Ranking minibinder variants against L-dopachrome isomerase

The target is L-dopachrome isomerase from Agaricomycetes.

Target sequence: MPALVITTNVKVPDIRVFIVEFSKFAAETLSKPEQYISVSYNYDENLSFHGTFDPAFLMVITSLNNINPEANEKYSKAFFGHFKERLGVPGERGYITFYDPGLAYLGHKATTFQTLFGS

Starting minibinder sequence: SSRDRPFFEFLDEALRAAERAEREYHRLARRIGPAAAARRLEVPAVLRWLPELRRLLAEYRAVRRRDGGAPELSPEARRLVRRIKQVHLNYV

Folding the sequences together gives this model.
């Protein structure tokens, strides 16, 4: 299920090419099959970060059962490294939210994961 | 058990997709080697978790055959359902 929503003021030559590569990177980083990965890349030239419009990003990662303090350190290192390499964004100019909503608070197939898992 | 039928239908969809990804990996690995195929397809998560899920499902089916498919799950069968759900939860 992992859903990764990126908002950035960095424009890339081809957003779909970025997403295809990012989706595979995210699947490996989160240890989840790519068949469950969703990625949104939202270019916003008006994104401000710490009061300037220099290169920056925000990302929300919603994921089940793999969000915890120890794992999040590894994810943060990997994703910030990837954004520096691919977007040129320095590590001090981004935030990542790691969020596990719980089964009852994540909808899918017109129901919730709590219902799908029968708990 | 009829209570778990929606979960197993959901799981079956996931297994079919994962098995397609596994077949694509093995097909490519025969041509270009396992390391190159893993890098190109980025499927290590499927290859780590699919064998455990298959093992648990086989064990569950064996217990259900011994139980004659009774509507009420034995304690052993119920424990296996919980384990299968946890492994799938790590996967979704």
């Amino acid at each position: 299920m992992p859903a990764l929503v990126i908002t950035t003021n960095v424009k890339v030559p081809d957003i779909r090419v970025f997403i295809v590569e990012f989706s595979k990177f995210a699947a490996e980083t989160l240890s989840k099959p790519e068949q469950y990965i969703s990625v949104s890349y939202n270019y916003d030239e008006n994104l401000s970060f710490h009061g300037t419009f220099d290169p920056a990003f925000l990302m929300v990662i919603t994921s089940l059962n793999n969000i915890n303090p120890e794992a999040n350190e590894k994810y943060s290192k990997a994703f910030f490294g990837h954004f520096k390499e691919r977007l040129g964004v320095p590590g001090e100019r981004g935030y990542i939210t790691f969020y596990d909503p719980g089964l009852a608070y994540l909808g899918h197939k017109a129901t919730t994961f709590q219902t799908l898992f029968g708990s | 058990s009829s209570r778990d039928r929606p979960f197993f239908e959901f799981l079956d969809e996931a297994l079919r997709a994962a098995e397609r990804a596994e077949r694509e990996y093995h097909r490519l690995a025969r041509r270009i080697g396992p390391a190159a195929a893993a890098r190109r397809l980025e499927v290590p998560a499927v290859l780590r978790w699919l064998p455990e899920l298959r093992r648990l499902l086989a064990e569950y089916r064996a217990v259900r055959r011994r139980d004659g498919g009774a509507p009420e799950l034995s304690p052993e069968a119920r424990r296996l359902v919980r384990r299968i759900k946890q492994v799938h939860l790590n996967y979704v």

All structures and outcomes here are computed predictions, and none has been confirmed by experiment.

The first step is A14D, which is predicted to bind far more tightly than the starting design. Ala14, in the binder's first helix, makes only a backbone hydrogen bond to target Gln35. Asp14 hydrogen-bonds to both Gln35 and Tyr36 of the target and rests against the tyrosine. A carboxylate can accept hydrogen bonds from an amide and a phenol, which probably outweighs the contacts lost at binder Phe7, Ala18 and Val46. This variant becomes the parent, the design on which further mutations are made and against which they are judged.

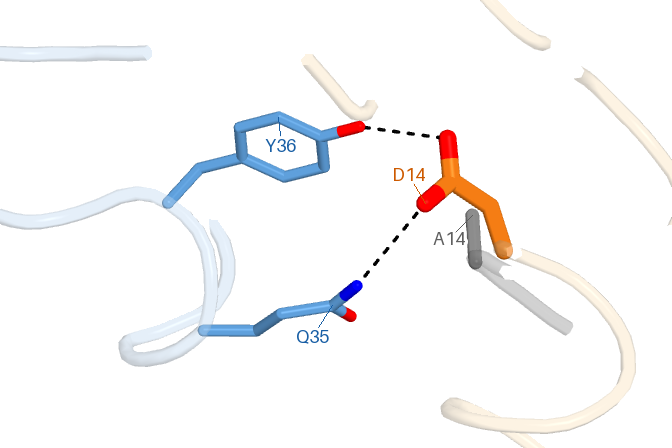
A14D beside target Gln35 and Tyr36, with the old side chain in gray, the new one in orange and target residues in blue. Throughout, dashed lines are the polar contacts of just the one model drawn; only those that persist from model to model count as bonds in the text.

Once E42A is introduced, the design becomes a tighter binder in the prediction. Glu42, in a binder loop, touches target Lys24, Ala27 and Glu28 and hydrogen-bonds to the Glu28 backbone, but it also brings two negative charges together. Ala42 lies against target Lys24 and Glu34. Relief from repulsion seems to be worth more than the lost hydrogen bond. The parent now carries A14D/E42A.

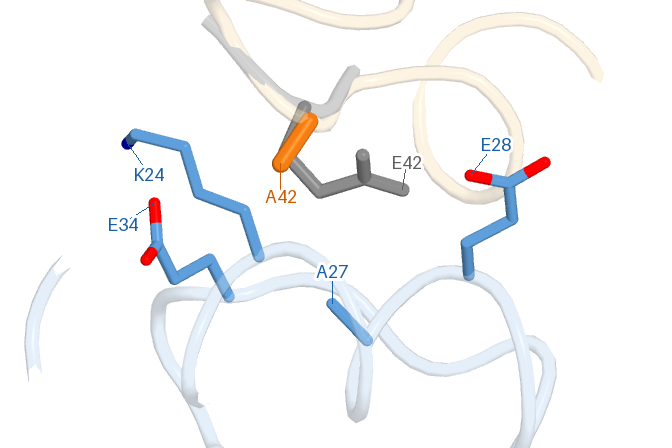
E42A with target Lys24, Ala27, Glu28 and Glu34.

With F10Y installed, the binder is expected to prove far inferior to the parent. Phe10, in the binder's first helix, sits against target Lys109, Leu116 and Phe117. Tyr10 keeps these partners and adds Phe113, while binder Asp14 trades its side-chain hydrogen bond to target Gln35 for a backbone one. A hydroxyl may be poorly accommodated in this largely nonpolar patch, despite the added contact. Phe10 stays.

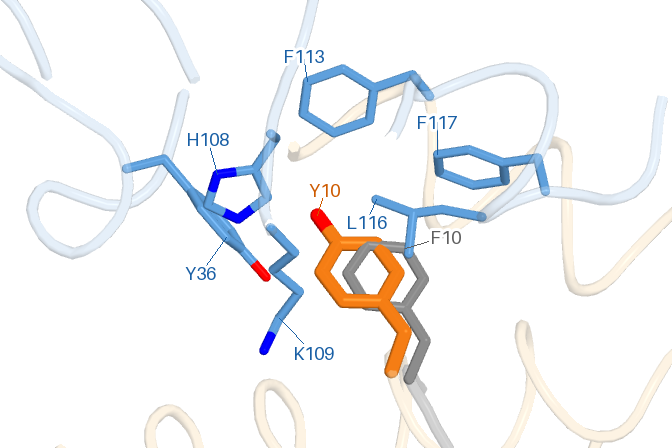
F10Y among target Lys109, Phe113, Leu116 and Phe117.

When D14Y/R39V is introduced into the parent, predicted binding is greatly weakened. The binder cannot be placed reliably on the target, so there are no new contacts to interpret. Binder Arg39, in the second helix, only grazes target Lys24 in the parent. Losing the hydrogen bonds of binder Asp14 is thus the likelier cause, although this step does not separate the mutations. Neither is kept.

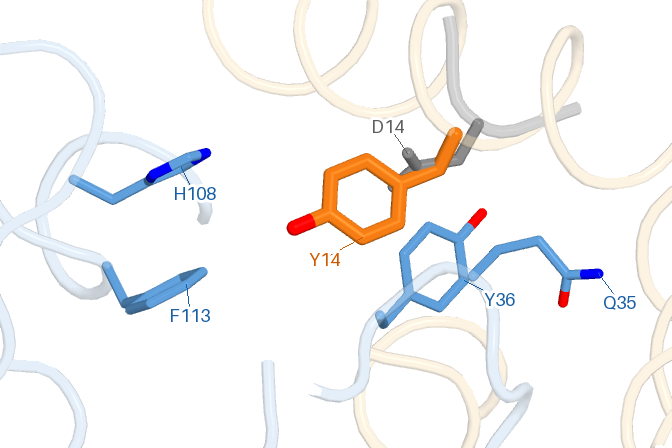
D14Y with target Gln35, Tyr36, His108 and Phe113.

Assuming the binder acquires R48E, the modelled complex will be much less stable. Arg48, in the binder's third helix, just brushes target Ser31, and Glu48 finds no lasting partner. Such a small change in contacts does not explain so large a loss. The parent keeps Arg48.

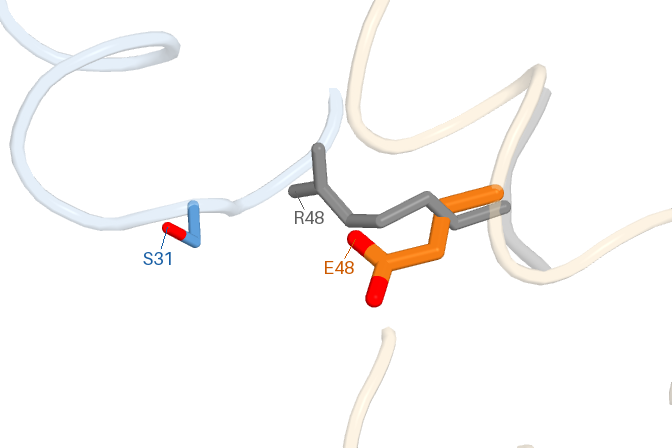
R48E near target Ser31.

The next step, E13R/K85Y, is predicted to bind far more loosely than the parent. Binder Glu13, in the first helix, forms a salt bridge with target Lys109, whereas Arg13 sets a positive charge beside that lysine. In the binder's fourth helix, Tyr85 still leans on target Phe117 but lacks the hydrogen bond that Lys85 donates to its backbone. Either change could be costly, and both are dropped.

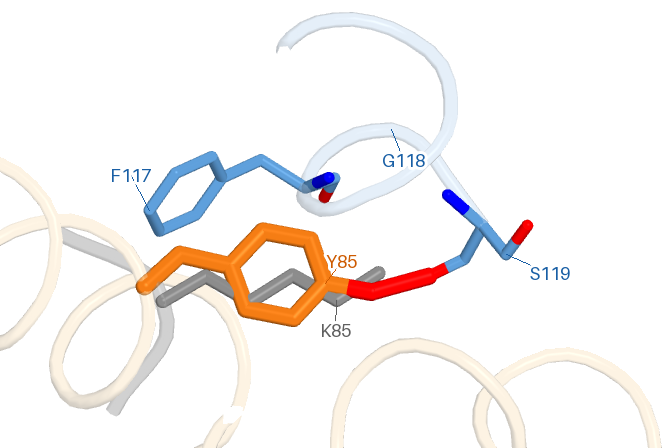
K85Y with target Phe117, Gly118 and Ser119.

Once F10I is made, the design is computed to be a much weaker binder. Ile10 still touches target Lys109 and Leu116 but no longer reaches Phe117, and binder Lys85 moves its hydrogen bond from the backbone of target Phe117 to that of Gly118. Hydrophobicity alone appears insufficient, as a shorter, branched side chain cannot cover the same surface as a flat ring. The parent is unchanged.

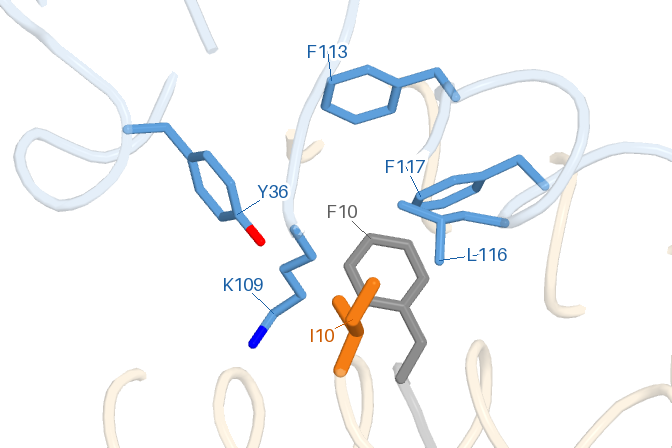
F10I among target Lys109, Phe113, Leu116 and Phe117.

With F7I in place, the binder is predicted to be inferior to the parent. Phe7, early in the binder's first helix, rests on target Phe117, while Ile7 makes no consistent contact. Binder Val92 also loses its backbone hydrogen bond to target Lys32. Isoleucine is probably a poor substitute for a large nonpolar ring here, and Phe7 is retained.

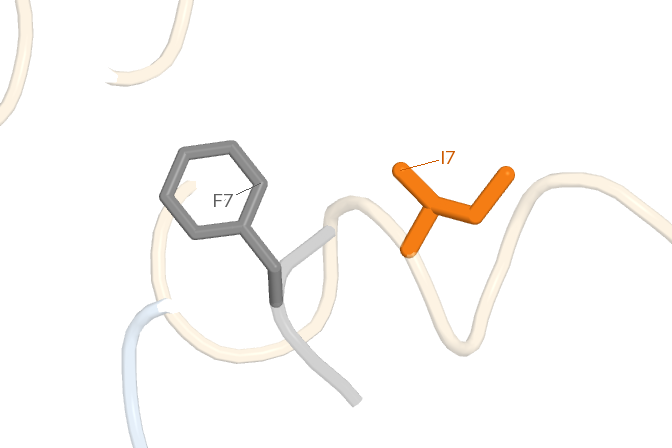
F7I, with the old binder laid onto the new pose and no target residue near enough to draw.

When F10S enters the parent, modelled binding is sharply weakened. Ser10 hydrogen-bonds to target Lys109 but gives up the packing against Leu116 and Phe117. Binder Lys85 also loses its bond to the target Phe117 backbone. A hydrogen bond to a flexible lysine, made in competition with water, is probably little compensation for the lost nonpolar contact. The mutation is set aside.

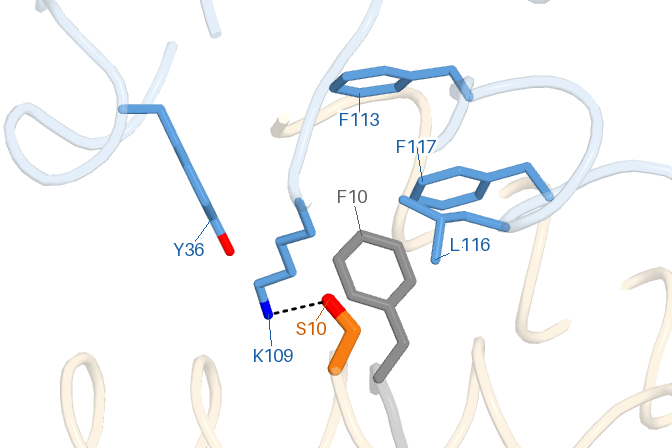
F10S among target Lys109, Phe113, Leu116 and Phe117.

If the binder takes on R48F, the complex is expected to be far less stable. Phe48 loses the light contact with target Ser31 and settles against nothing else on the target. The contacts again offer little explanation. Since both an acidic and an aromatic replacement fare badly, arginine may contribute through its charge or by supporting the binder's own fold. Arg48 remains.

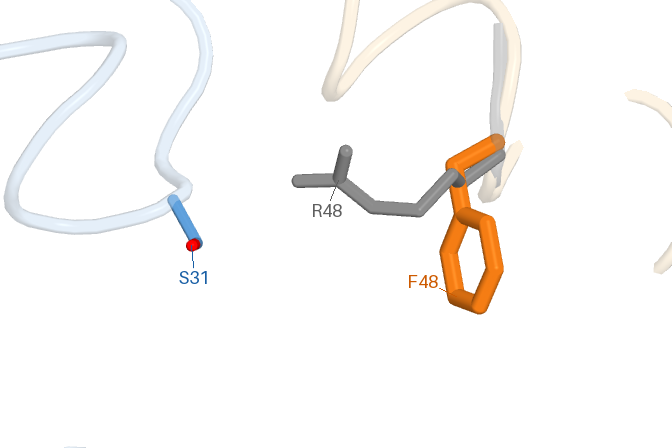
R48F near target Ser31.

The D14S variant is predicted to hold the target much more loosely than the parent does. Ser14 keeps a hydrogen bond to target Tyr36 but loses both the packing against that residue and the bond to Gln35. This single mutation suggests that being small and polar is not enough, and that aspartate's branched carboxylate is what engages both partners. Asp14 stays.

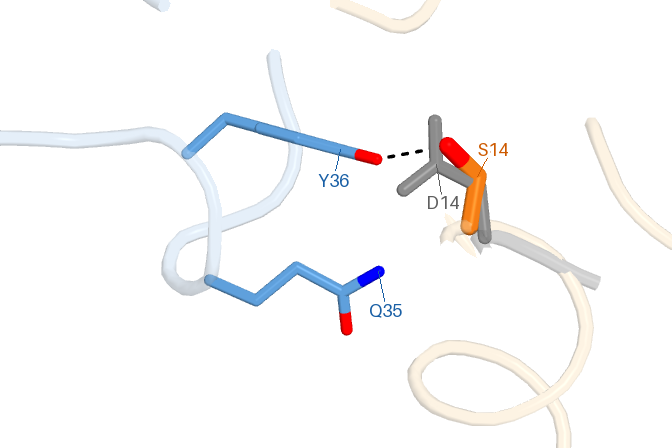
D14S beside target Gln35 and Tyr36.

Once A42E/E72D is introduced, the design becomes a weaker binder in the model. Glu42 touches target Lys24 and Ala27 and brings a negative charge back beside Glu28. Binder position 72, in a loop, has no persistent target contact with either side chain. The result mirrors the earlier E42A step, which points to repulsion, though an effect of E72D cannot be excluded. The pair is discarded.

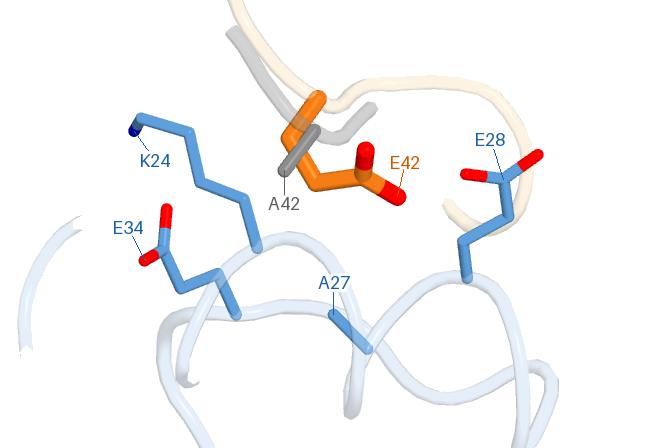
A42E with target Lys24, Ala27, Glu28 and Glu34.

With R40Y/V92N installed, the binder is expected to prove markedly inferior, and no dependable bound arrangement emerges. In the parent, the binder's terminal Val92 nestles among target Tyr36, Phe113 and Phe117 and makes a backbone hydrogen bond to Lys32. Binder Arg40, in the second helix, only skims target Lys24. A polar asparagine among aromatic rings is a plausible cause, but R40Y may contribute. Neither is carried forward.

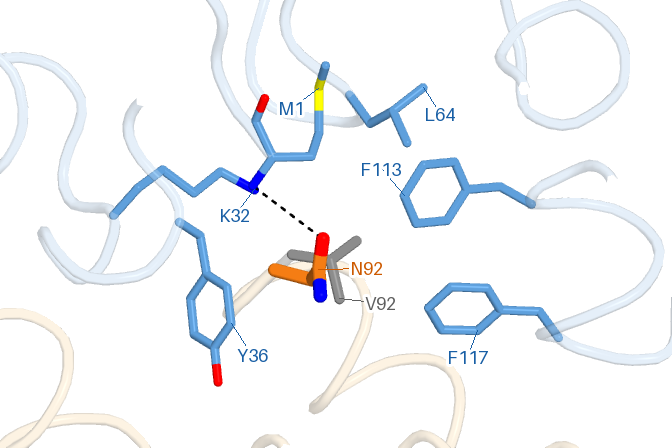
V92N with target Lys32, Tyr36, Phe113 and Phe117.

When D14V/R39Y is introduced, predicted binding falls steeply, and the binder's placement is again too uncertain to interpret. Valine has no side-chain atoms that could hydrogen-bond to target Gln35 or Tyr36, so the result fits the other replacements of binder Asp14. The share due to R39Y is unknown. The parent stays as it is.

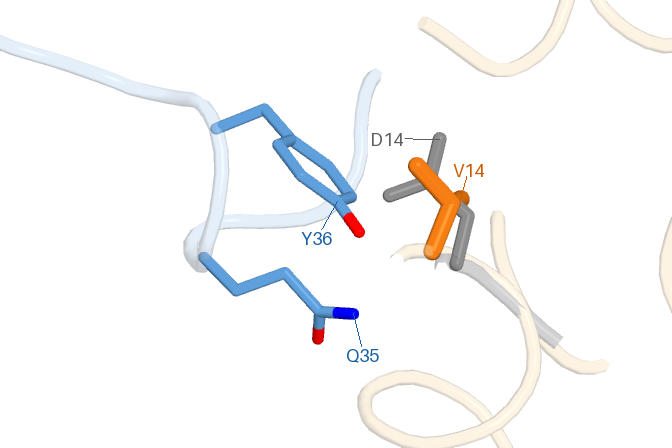
D14V beside target Gln35 and Tyr36.

Assuming the binder acquires D14F/N90Y, the computed complex will be much less stable. Phe14 lies against target Pro33 and Tyr36 but forms none of aspartate's hydrogen bonds. In the binder's fourth helix, Tyr90 keeps the backbone bond to target Lys32 and loses the bond that Asn90 makes to target Asn65. Both mutations replace a matched polar group with a bulky ring, and either could account for the loss. Both are rejected.

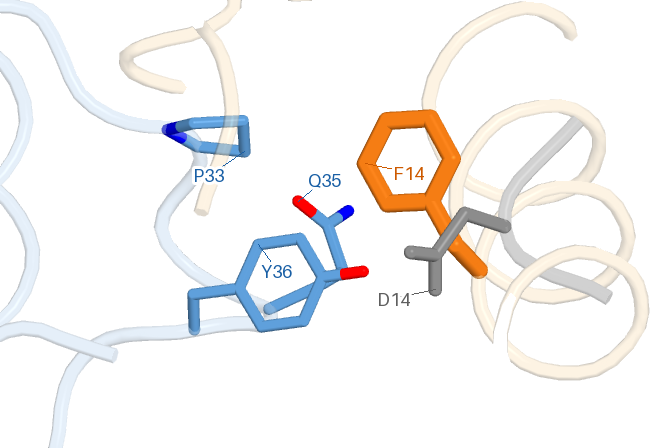
D14F with target Pro33, Gln35 and Tyr36.

The P44A/L53I variant is predicted to bind more tightly than the parent. Both positions lie in the binder's third helix, and neither has a regular target contact beforehand. Afterward, binder Ala44 and Val43 make backbone hydrogen bonds to target Glu28, and binder Ala42 shifts its packing from target Glu34 to Glu28. Proline lacks a backbone NH, so replacing it plausibly lets the start of the helix offer donors to the glutamate. Ile53 makes no lasting contact, but it may act through the fold, so the credit cannot be assigned. Both mutations join the parent.

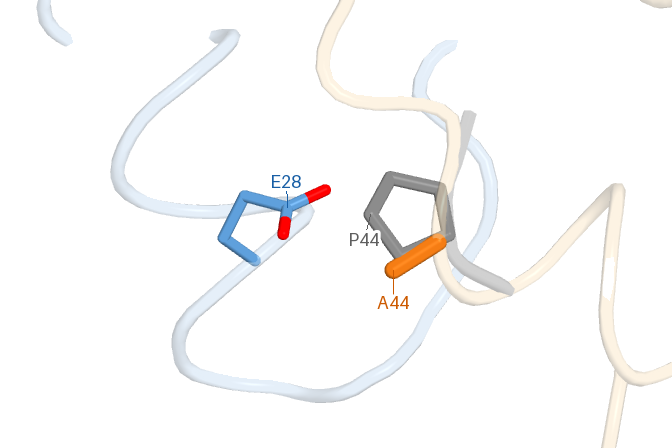
P44A beside target Glu28.

Once N90L/Y91F is added to this parent, the design is predicted to become a far weaker binder. Leu90 retains the backbone bond to target Lys32 but cannot hydrogen-bond to Asn65 as asparagine does. Its neighbor Phe91 rests on target Pro33, just as Tyr91 does. Elsewhere, binder Ala42 and Val43 lose their hold on target Glu28. The missing Asn65 bond is shared with the N90Y variant and is a reasonable suspect, although neither step isolates it. The pair is not kept.

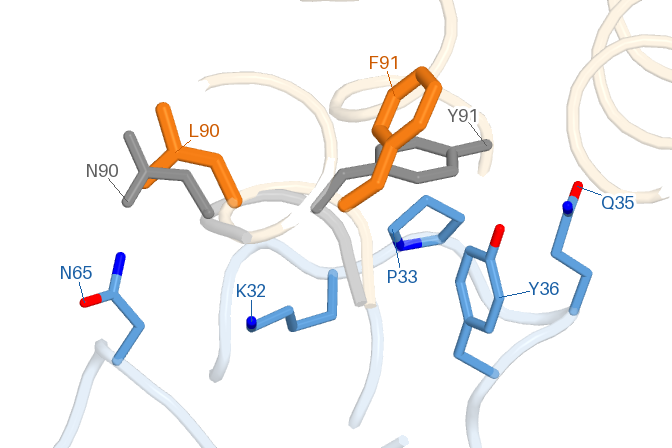
N90L/Y91F with target Lys32, Pro33, Gln35, Tyr36 and Asn65.

With F7H installed, the binder is expected to be far inferior to the parent. His7 fails to maintain the contact with target Phe117, binder Lys85 loses its hold on the same residue, and binder Phe10 slips from target Phe113 toward Lys109. Histidine is aromatic but smaller and more polar than phenylalanine. Together with F7I, this suggests that the position needs both reach and nonpolar character. Phe7 stays.

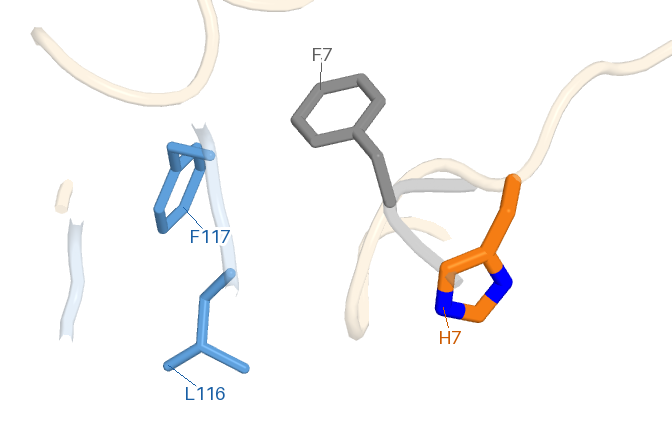
F7H with target Leu116 and Phe117.

The best design overall carries A14D/E42A/P44A/L53I. It is predicted to bind far better than the starting design, and its interface is modelled with confidence.

Final sequence: SSRDRPFFEFLDEDLRAAERAEREYHRLARRIGPAAAARRLAVAAVLRWLPEIRRLLAEYRAVRRRDGGAPELSPEARRLVRRIKQVHLNYV

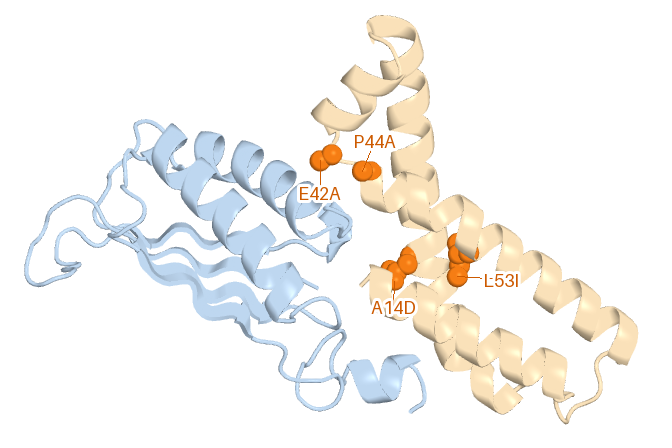
The whole final complex, with the target in pale blue, the binder in pale orange and the side chains that differ from the start as orange spheres.

The predictions favor a binder that covers the target's Phe113, Leu116 and Phe117 with well-fitted nonpolar side chains. Phenylalanine outperforms every alternative tried at binder positions 7 and 10, and binder Lys85, His88, Leu89 and Val92 complete the packing around target Phe117. Binder Ala45 and Tyr91 cover target Pro33.

Around this packing, they favor closely matched polar groups, most clearly an aspartate at binder position 14 for target Gln35 and Tyr36. Evidence from paired mutations also supports binder Glu13 opposite target Lys109, Lys85 at the target Phe117 backbone, and Asn90 facing target Asn65. Near target Glu28, the preferred binder has a small, uncharged residue at position 42 and available backbone donors at 43 and 44, an arrangement seen together with Ile53. Binder Arg48 is favored too, for reasons its contacts do not reveal.

The predictions disfavor like charges beside target Glu28 or Lys109, polar or smaller side chains against the aromatic patch, and nonpolar bulk in place of a side chain that already makes a well-matched hydrogen bond.